# Replacements in a minibinder against a LamG-like domain

The starting design was a 79-residue minibinder that lay with two of its strands along strands of the target, a LamG-like jellyroll fold domain-containing protein from *Adineta steineri*. All structures were modelled, and every verdict on binding is a prediction drawn from the modelled interface, not a measurement.

Target sequence: MTFGIANQSFSIALWIKPMSLRGILVHIPNQSTGDGWCMPLLGFNSSGILITQSSSLMIAAPTFPLNVWTHIAQTFSIQNGLQLYINGSLYQTVTGTSMTPPYQSMHVSIASQQMGGSSCMWGPIESRSYVGAFDELNIYNRQITTAEIASISS

Starting binder: RIRERLPIGKISLTITPSKKGGGKPKYEVEVEVEASEELAKRLKAEGRILRVEVEVRVDGDELDIRIRLFTVSKEEAER

Here is the predicted structure of the unmutated complex.
């Protein structure tokens, strides 16, 4: 199974150290070439709130300190819904369905502003580039367990 | 290894499913990293080079990708 199949389970995790609470962290572009704003999955809204999103599912995270490493994991499955973990601890779960991207091969863009518009998935995440450090990016085509999240966040 | 404190820039992943196993992984993963102007200036001043470690595990239909970013000195890079 690949990313981009409707209701496909996935997990995305990384350490972030924001210099400002702005911009896109994880995005699936409209085109397989990497062009076009389409499916923003993780990023900040205009008020500096980190949003994790899948289709119409959305979780708003608490405010993070600037220049501090924080571990973020977002996971999804149809059985358990969208989940957000902060520093290895489950913060919130919401249930529902997920979207299909418009192409067969998956292109995932990290921290990069995308030009052009699309109606793939609407939401409050800004299309501007994330400004800060990130590392230990993990991507899975399954919903990883709490034990796996504890392992990658330690 | 030294974790970078400055904005790194951009990472792009392309994940392409393969229809055939045939000794090849079920998924092909390509990673491109672009250092920010600020990071590039710092690395040049410090005599360091950005390195990216990409690990891909495929087990049946399961795909795990891990990307780590670090810097090394020019001496280490030439070894």
């Amino acid at each position: 199974m690949t990313f981009g199949i409707a209701n496909q389970s996935f997990s995305i995790a990384l350490w972030i150290k924001p210099m400002s609470l702005r911009g896109i962290l994880v995005h699936i572009p409209n085109q397989s070439t990497g062009d076009g704003w389409c499916m923003p999955l993780l990023g900040f809204n205009s008020s500096g709130i980190l949003i994790t999103q899948s289709s119409s599912l959305m979780i708003a995270a608490p405010t993070f300190p600037l220049n501090v490493w924080t571990h973020i994991a977002q996971t999804f499955s149809i059985q358990n819904g969208l989940q957000l973990y902060i520093n290895g601890s489950l913060y919130q779960t919401v249930t529902g369905t997920s979207m299909t991207p418009p192409y067969q091969s998956m292109h995932v863009s990290i921290a990069s502003q995308q030009m052009g518009g699309s109606s793939c998935m609407w939401g409050p995440i800004e299309s501007r580039s994330y400004v800060g450090a990130f590392d230990e990016l993990n991507i899975y085509n399954r919903q990883i367990t709490t034990a796996e999240i504890a392992s990658i966040s330690s | 290894r030294i974790r970078e404190r400055l904005p790194i820039g951009k990472i792009s992943l392309t994940i392409t499913p393969s229809k055939k196993g045939g000794g090849k992984p079920k998924y092909e993963v390509e990673v491109e990293v672009e250092a920010s102007e600020e990071l590039a200036k710092r690395l040049k001043a410090e005599g360091r080079i950005l390195r990216v470690e990409v690990e891909v595990r495929v087990d049946g239909d399961e795909l795990d990708i891990r990307i780590r970013l670090f810097t090394v000195s020019k001496e280490e890079a030439e070894r």

In the binder's first strand, Ile11, Leu13 and Ile15 made backbone hydrogen bonds with the target's Ile110, Val108 and Met106. In its fourth, Leu63, Ile65 and Ile67 paired with the target's Asn141, Ile139 and Leu137, while Glu62 and Asp64 formed salt bridges with the target's Arg142.

## Trial 1: valine in place of Leu13, arginine in place of Pro17, asparagine in place of Leu69

This variant's predicted binding was on par with the starting design, which remained the running best. Val13 kept its backbone bond to the target's Val108 but no longer packed against it. Arg17 lay on the target's Phe3, and Asn69 hydrogen-bonded to its Asp135. The binder's Tyr27 lost the target's Met1, so gains and losses may have cancelled.

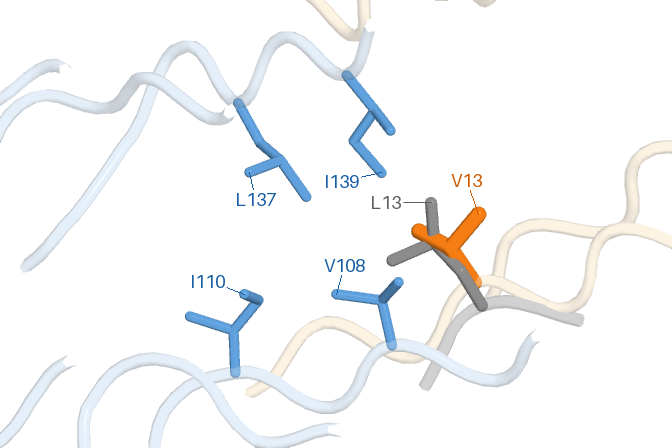
Valine in place of Leu13 near the target's Val108 and Ile139, with the old side chain gray, the new orange and target residues blue. In every panel, a dashed line is a polar contact in that particular model; the discussion ignores those that don't recur across predictions.

## Trial 2: glutamate in place of Gly9, tyrosine in place of Pro17, histidine in place of Leu69

Once these replacements were introduced, the design became a weaker binder in the prediction. His69 added a hydrogen bond to the target's Phe134 backbone, but Glu9 and Tyr17 only grazed the surface. The binder also lost contacts with the target's Met1 and Phe3, perhaps outweighing that gain.

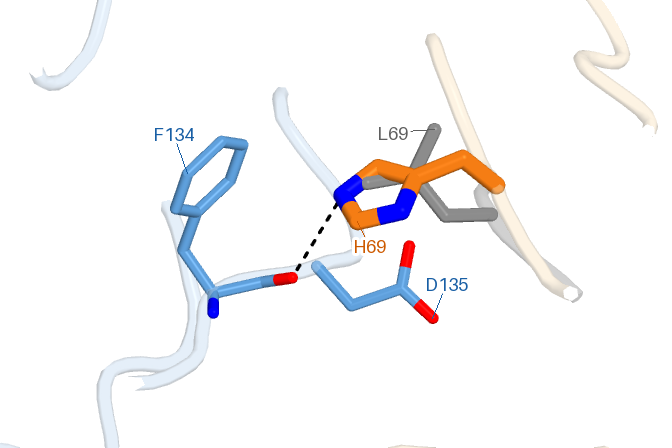
Histidine in place of Leu69, with the target's Phe134 and Asp135.

## Trial 3: tryptophan in place of Ile11, methionine in place of Ile15, histidine in place of Pro17, leucine in place of Asp61

The variant's modelled binding underperformed the running best. Trp11 reached the target's Leu137 as well as Ile110 and Phe134, but Met15 traded the target's Phe3 for Ile139, and His17 made little contact. Leu61 kept the loop's backbone bond. Extra hydrophobic bulk was evidently not enough.

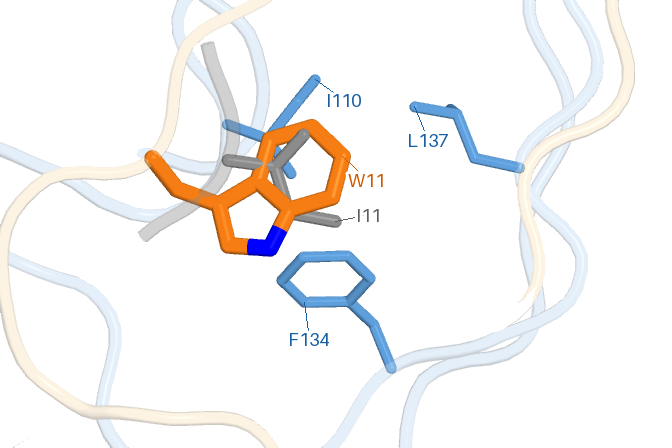
Tryptophan in place of Ile11, with the target's Ile110, Phe134 and Leu137.

## Trial 4: threonine in place of Ser12, lysine in place of Asp59, valine in place of Ile67

The binder was expected to grip about as tightly as the running best, which stayed unchanged. Thr12 merely brushed the target, and position 59 had no steady contact before or after. The smaller Val67 still paired with and packed against the target's Leu137, although the backbone bond to Glu136 went.

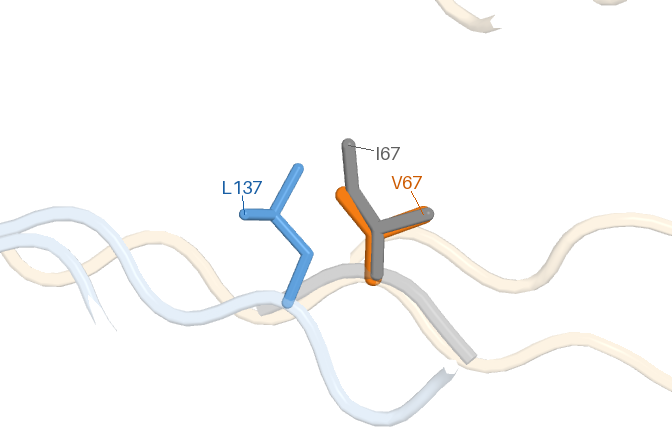
Valine in place of Ile67, with the target's Leu137.

## Trial 5: tryptophan in place of Arg3, leucine in place of Ile11, tyrosine in place of Ile67

Predicted affinity came out far behind the running best. The variant could not be placed reliably, so its contacts were unknown. Tryptophan could not reproduce Arg3's salt bridge to the target's Glu136, and tyrosine may have crowded the strand pairing at position 67.

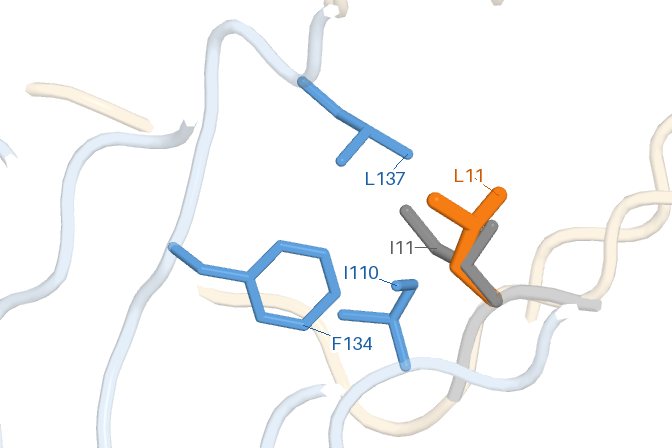
Leucine in place of Ile11, with the target's Ile110, Phe134 and Leu137.

## Trial 6: glutamine in place of Ile11, threonine in place of Ser12, valine in place of Leu13

Modelled binding here was stronger, and all three replacements entered the running best. Gln11 preserved isoleucine's packing on the target's Ile110 and Phe134, as its methylene groups allow despite the polar tip. Thr12 remained peripheral, and Val13 rested on the target's Ile139. Threonine and valine both favor strands, but the contacts did not explain the gain.

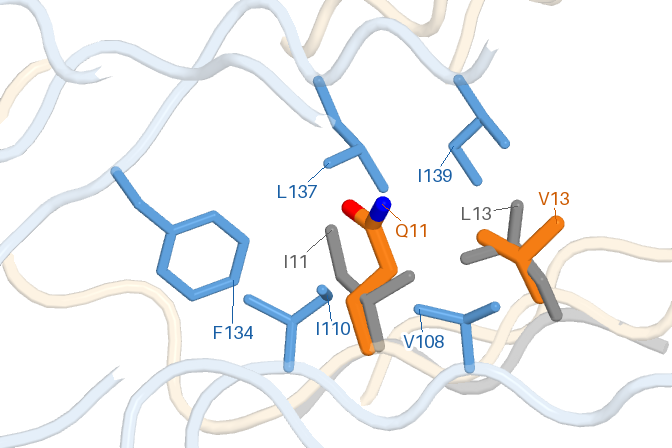
Glutamine in place of Ile11 and valine in place of Leu13, with the target's Val108, Ile110, Phe134 and Ile139.

## Trial 7: histidine in place of Arg1, arginine in place of Pro17, asparagine in place of Leu69

These replacements made a tighter predicted binder and were carried forward. His1, like Arg1, had no steady contact. Arg17 packed on the target's Phe3, which proline had missed, and Asn69 gave up packing on the target's Phe134 while hydrogen-bonding to Asp135. The binder's Leu6 and Ile8 gained backbone bonds to the target's Asp135 and Phe134, plausibly extending the pairing. Arg17 and Asn69 had featured in the tie in trial 1, so context probably mattered.

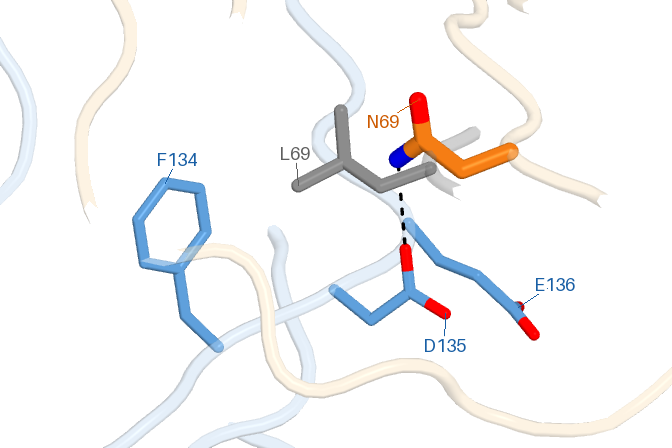
Asparagine in place of Leu69, with the target's Phe134, Asp135 and Glu136.

## Trial 8: tyrosine in place of Arg3, leucine in place of Arg57, alanine in place of Asp61, tyrosine in place of Ile67

Computed binding fell far short of the running best. Tyr3 and Leu57 made no steady contact, and Ala61 kept its backbone bond. Tyr67 added packing on the target's Phe134, but the binder shifted, and its Leu6 and Ile8 lost their backbone bonds. The large ring may have displaced them.

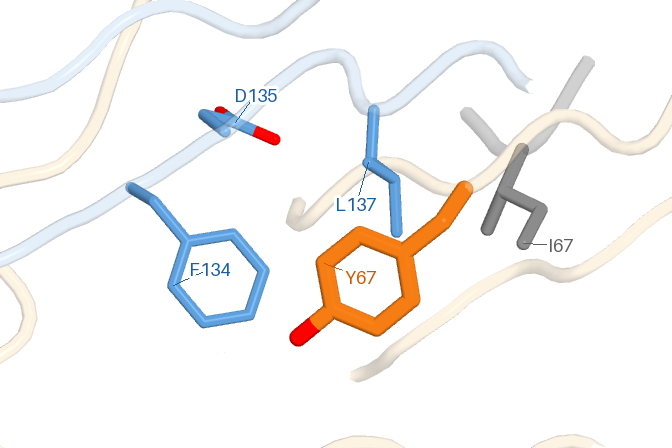
Tyrosine in place of Ile67, with the target's Phe134, Asp135 and Leu137.

## Trial 9: alanine in place of Leu6, serine in place of Gly9, methionine in place of Ile15, lysine in place of Asp64

The binder was predicted to grip more loosely than the running best. Lys64 forfeited aspartate's salt bridge to the target's Arg142, and Met15 again left the target's Phe3. Ala6 lost the backbone bond to the target's Asp135, while Ser9 added nothing. Any of these losses could have contributed.

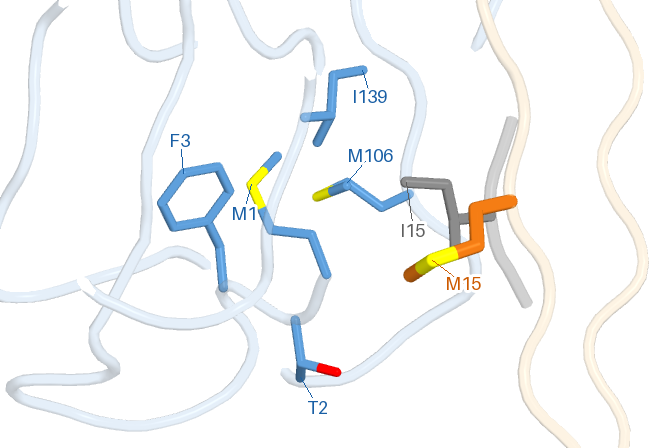
Methionine in place of Ile15, with the target's Met1, Phe3 and Met106.

## Trial 10: lysine in place of Arg57, tyrosine in place of Glu62, histidine in place of Arg66, valine in place of Ile67

Expected affinity came out ahead, making this the running best. His66 kept arginine's packing on the target's Asn138 and added both packing and a hydrogen bond with Tyr140. Tyr62 lay against the target's Arg142, a suitable partner for an aromatic ring, while Lys57 no longer held a positive charge near it. Val67 kept its backbone pairing. The new bond and reduced repulsion may both have helped.

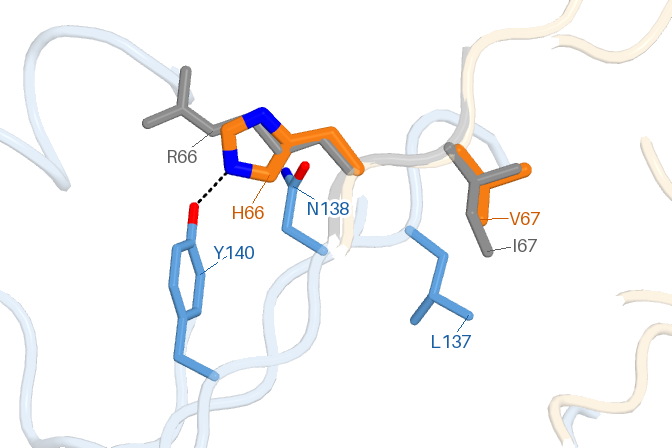
Histidine in place of Arg66 and valine in place of Ile67, with the target's Leu137, Asn138 and Tyr140.

## Trial 11: leucine in place of Gln11, methionine in place of Val13, lysine in place of Tyr62

This variant's predicted binding was weaker than that of the running best. Leu11 and Met13 reproduced their predecessors' contacts. Lys62, however, put a like charge beside the target's Arg142, and the binder's His66 lost the target's Tyr140, two plausible causes.

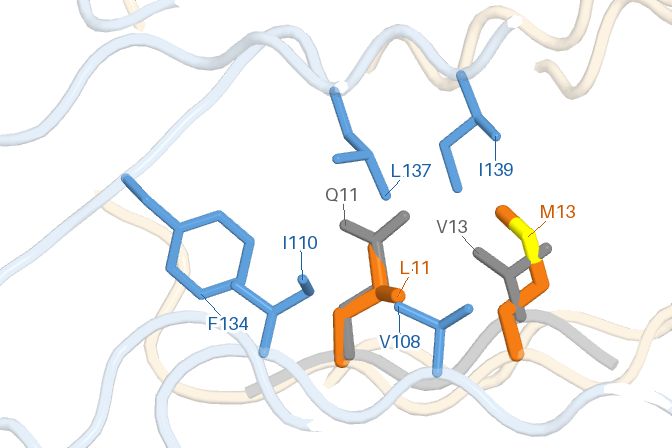
Leucine in place of Gln11 and methionine in place of Val13, with the target's Val108, Ile110, Phe134 and Ile139.

## Trial 12: serine in place of Pro7, lysine in place of Ile15, glutamate in place of Arg17, glycine in place of Asp61

With these replacements, the modelled binder became much weaker. Lys15 and Glu17 both abandoned the target's Phe3, turning to its Tyr103 and Gln104 respectively. Their new hydrogen bonds apparently did not make up for the lost packing. Contacts at Ser7 and Gly61 were unchanged.

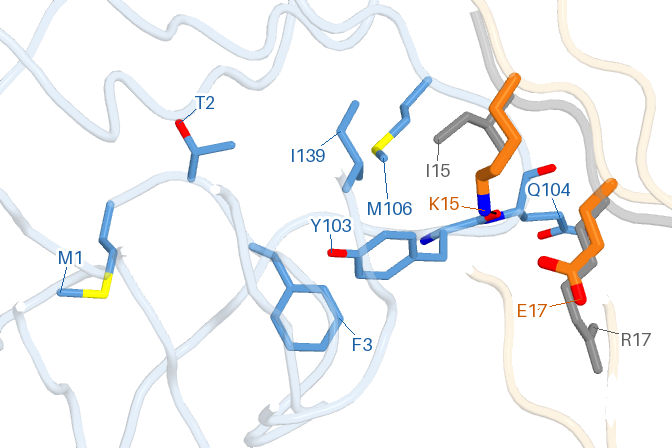
Lysine in place of Ile15 and glutamate in place of Arg17, with the target's Phe3, Tyr103 and Gln104.

## Trial 13: glutamate in place of Asp61, glutamate in place of Leu63, phenylalanine in place of His66

Predicted binding underperformed the running best by a wide margin. Glu61 kept its backbone bond, but Glu63 lost the backbone pairing with the target's Asn141, perhaps because a charge suited this leucine site poorly. Phe66 still packed on the target's Tyr140, but its ring could not supply histidine's hydrogen bond.

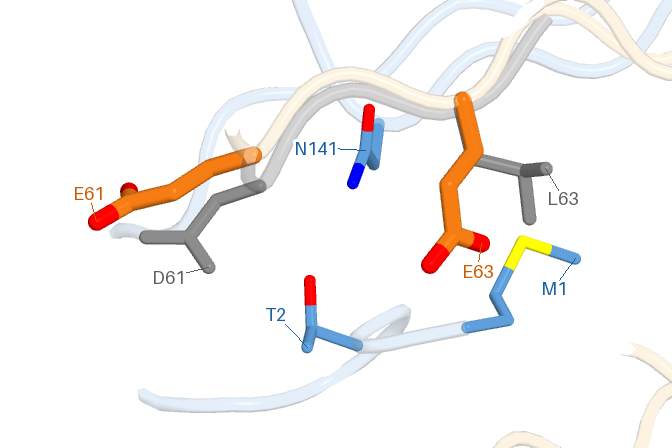
Glutamate in place of both Leu63 and Asp61, with the target's Met1, Thr2 and Asn141.

## Trial 14: aspartate in place of Arg5, glutamine in place of Lys10, isoleucine in place of Thr16, tyrosine in place of Ser36

The expected grip was looser than that of the running best. Asp5 left the target's Trp15 and Trp69 for a salt bridge with Lys17, and Ile16 lacked threonine's hydroxyl for bonding to the target's Ser105. Gln10 and Tyr36 gained contacts, but the backbone bonds of the binder's Leu6 and Ile8 disappeared, possibly the greater cost.

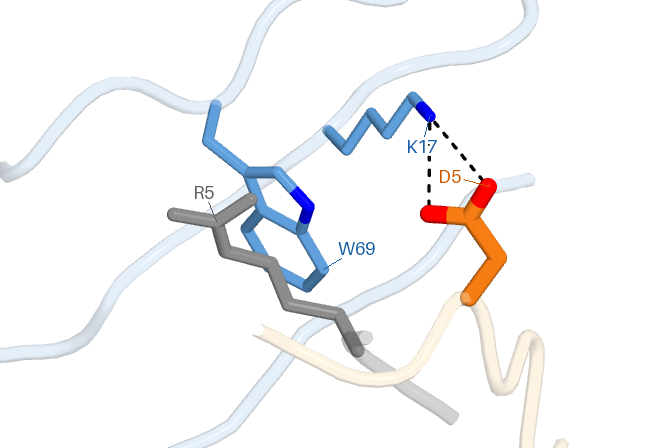
Aspartate in place of Arg5, with the target's Lys17 and Trp69 and the old binder laid onto the new pose.

## Trial 15: aspartate in place of Gln11, alanine in place of Leu63, aspartate in place of Ile65

Computed affinity came out far behind, and no dependable pose emerged. All three positions had paired with the target's backbone. Aspartate is a poor strand former, and at position 11 it would bring a charge to a hydrophobic patch, so the pairing may have failed.

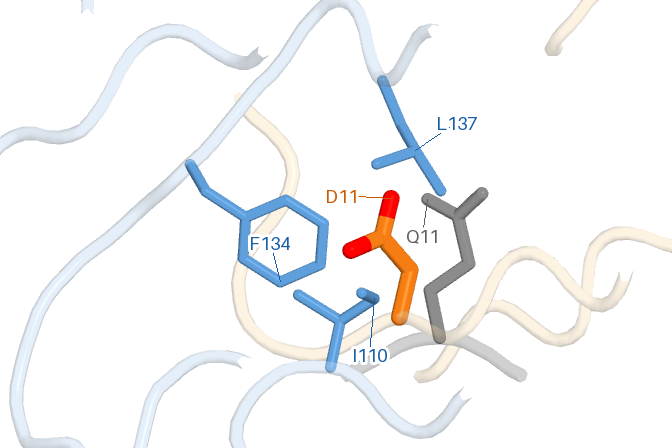
Aspartate in place of Gln11, laid onto the earlier design's pose, with the target's Ile110, Phe134 and Leu137.

## Trial 16: valine in place of Arg5, lysine in place of Gly9, isoleucine in place of Gln11, arginine in place of His66

Modelled binding here was far weaker than that of the running best. Val5 lost the target's Trp15, Ile11 lost its Leu137, and Arg66 swapped its Tyr140 for a salt bridge with Glu136. Lys9 hardly made contact. The binder's Leu6 and Ile8 again lost their backbone bonds, suggesting that this end had loosened.

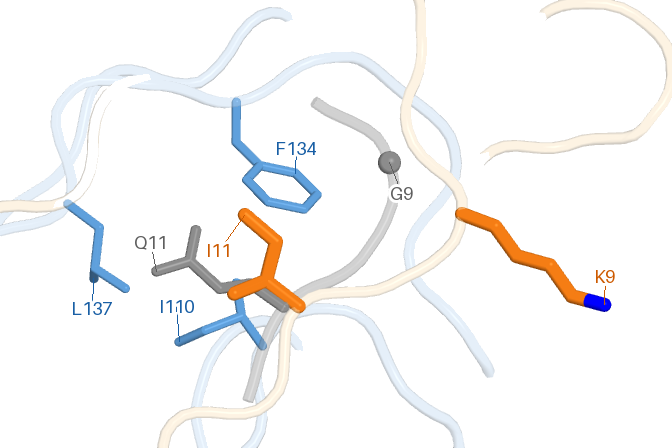
Isoleucine in place of Gln11 and lysine in place of Gly9, with the target's Ile110, Phe134 and Leu137.

## Trial 17: histidine in place of Arg5, glutamate in place of Val13, arginine in place of Tyr62

These replacements gave a much weaker predicted binder. Glu13 moved from the target's Ile139 to Leu137, bringing a charge among hydrophobic side chains. Arg62 faced the like-charged Arg142 of the target, and His5 retained little of arginine's tryptophan packing. All three probably carried a cost.

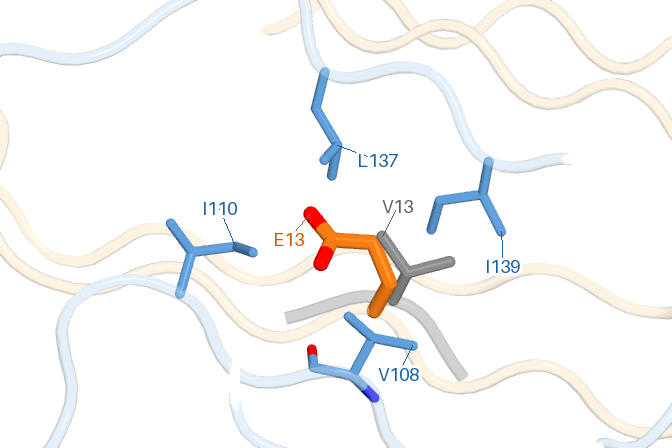
Glutamate in place of Val13, with the target's Val108, Ile110, Leu137 and Ile139.

## Trial 18: isoleucine in place of Arg17, asparagine in place of Asp61, proline in place of Leu63

Predicted binding fell far below the running best. Proline has no backbone amide hydrogen to donate, and Pro63 and Asn61 both left the target's Asn141. The first strand slid along the target: Ile17 now paired with its Met106 and Val13 with its Ile110. Broken pairing at position 63 may have prompted the shift.

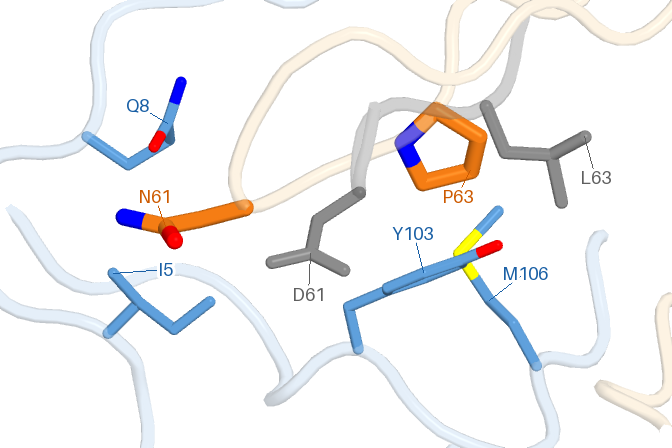
Proline in place of Leu63 and asparagine in place of Asp61, with the target's Tyr103 and Met106 and the old binder laid onto the new pose.

## The final design and what the target wants

The overall best came from trial 10 and included the replacements of trials 6 and 7. Its interface was modelled confidently, and its predicted binding was far stronger than at the start.

Final binder: HIRERLPIGKQTVTITRSKKGGGKPKYEVEVEVEASEELAKRLKAEGRILRVEVEVKVDGDYLDIHVRNFTVSKEEAER

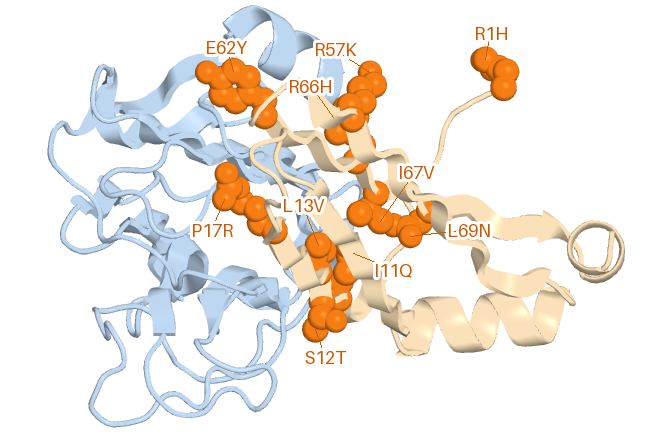
The final complex, with the target pale blue, the binder pale orange and side chains that differ from the start as orange spheres.

Because replacements came in groups, preferences at single positions remained inferences. Above all, the predictions favored intact backbone pairing through binder positions 8, 11, 13, 15, 63, 65 and 67. They favored modest, uncharged side chains there: Ile8, Gln11, Val13, Ile15, Leu63, Ile65 and valine or isoleucine at 67.

Around that core, they favored binder Arg5 on the target's tryptophans, Thr16 bonding to its Ser105, Arg17 on its Phe3 and Asn69 bonding to its Asp135. The binder's Tyr62 and acidic Asp64 suited the target's Arg142, and His66 offered both a ring and a hydrogen bond to the target's Tyr140.

The predictions disfavored designs with charges at binder positions 11, 13, 15, 63 or 65, proline at 63, large rings at 11 or 67, or positive charge at 62 or 64. New side-chain contacts generally did not compensate for lost backbone pairing.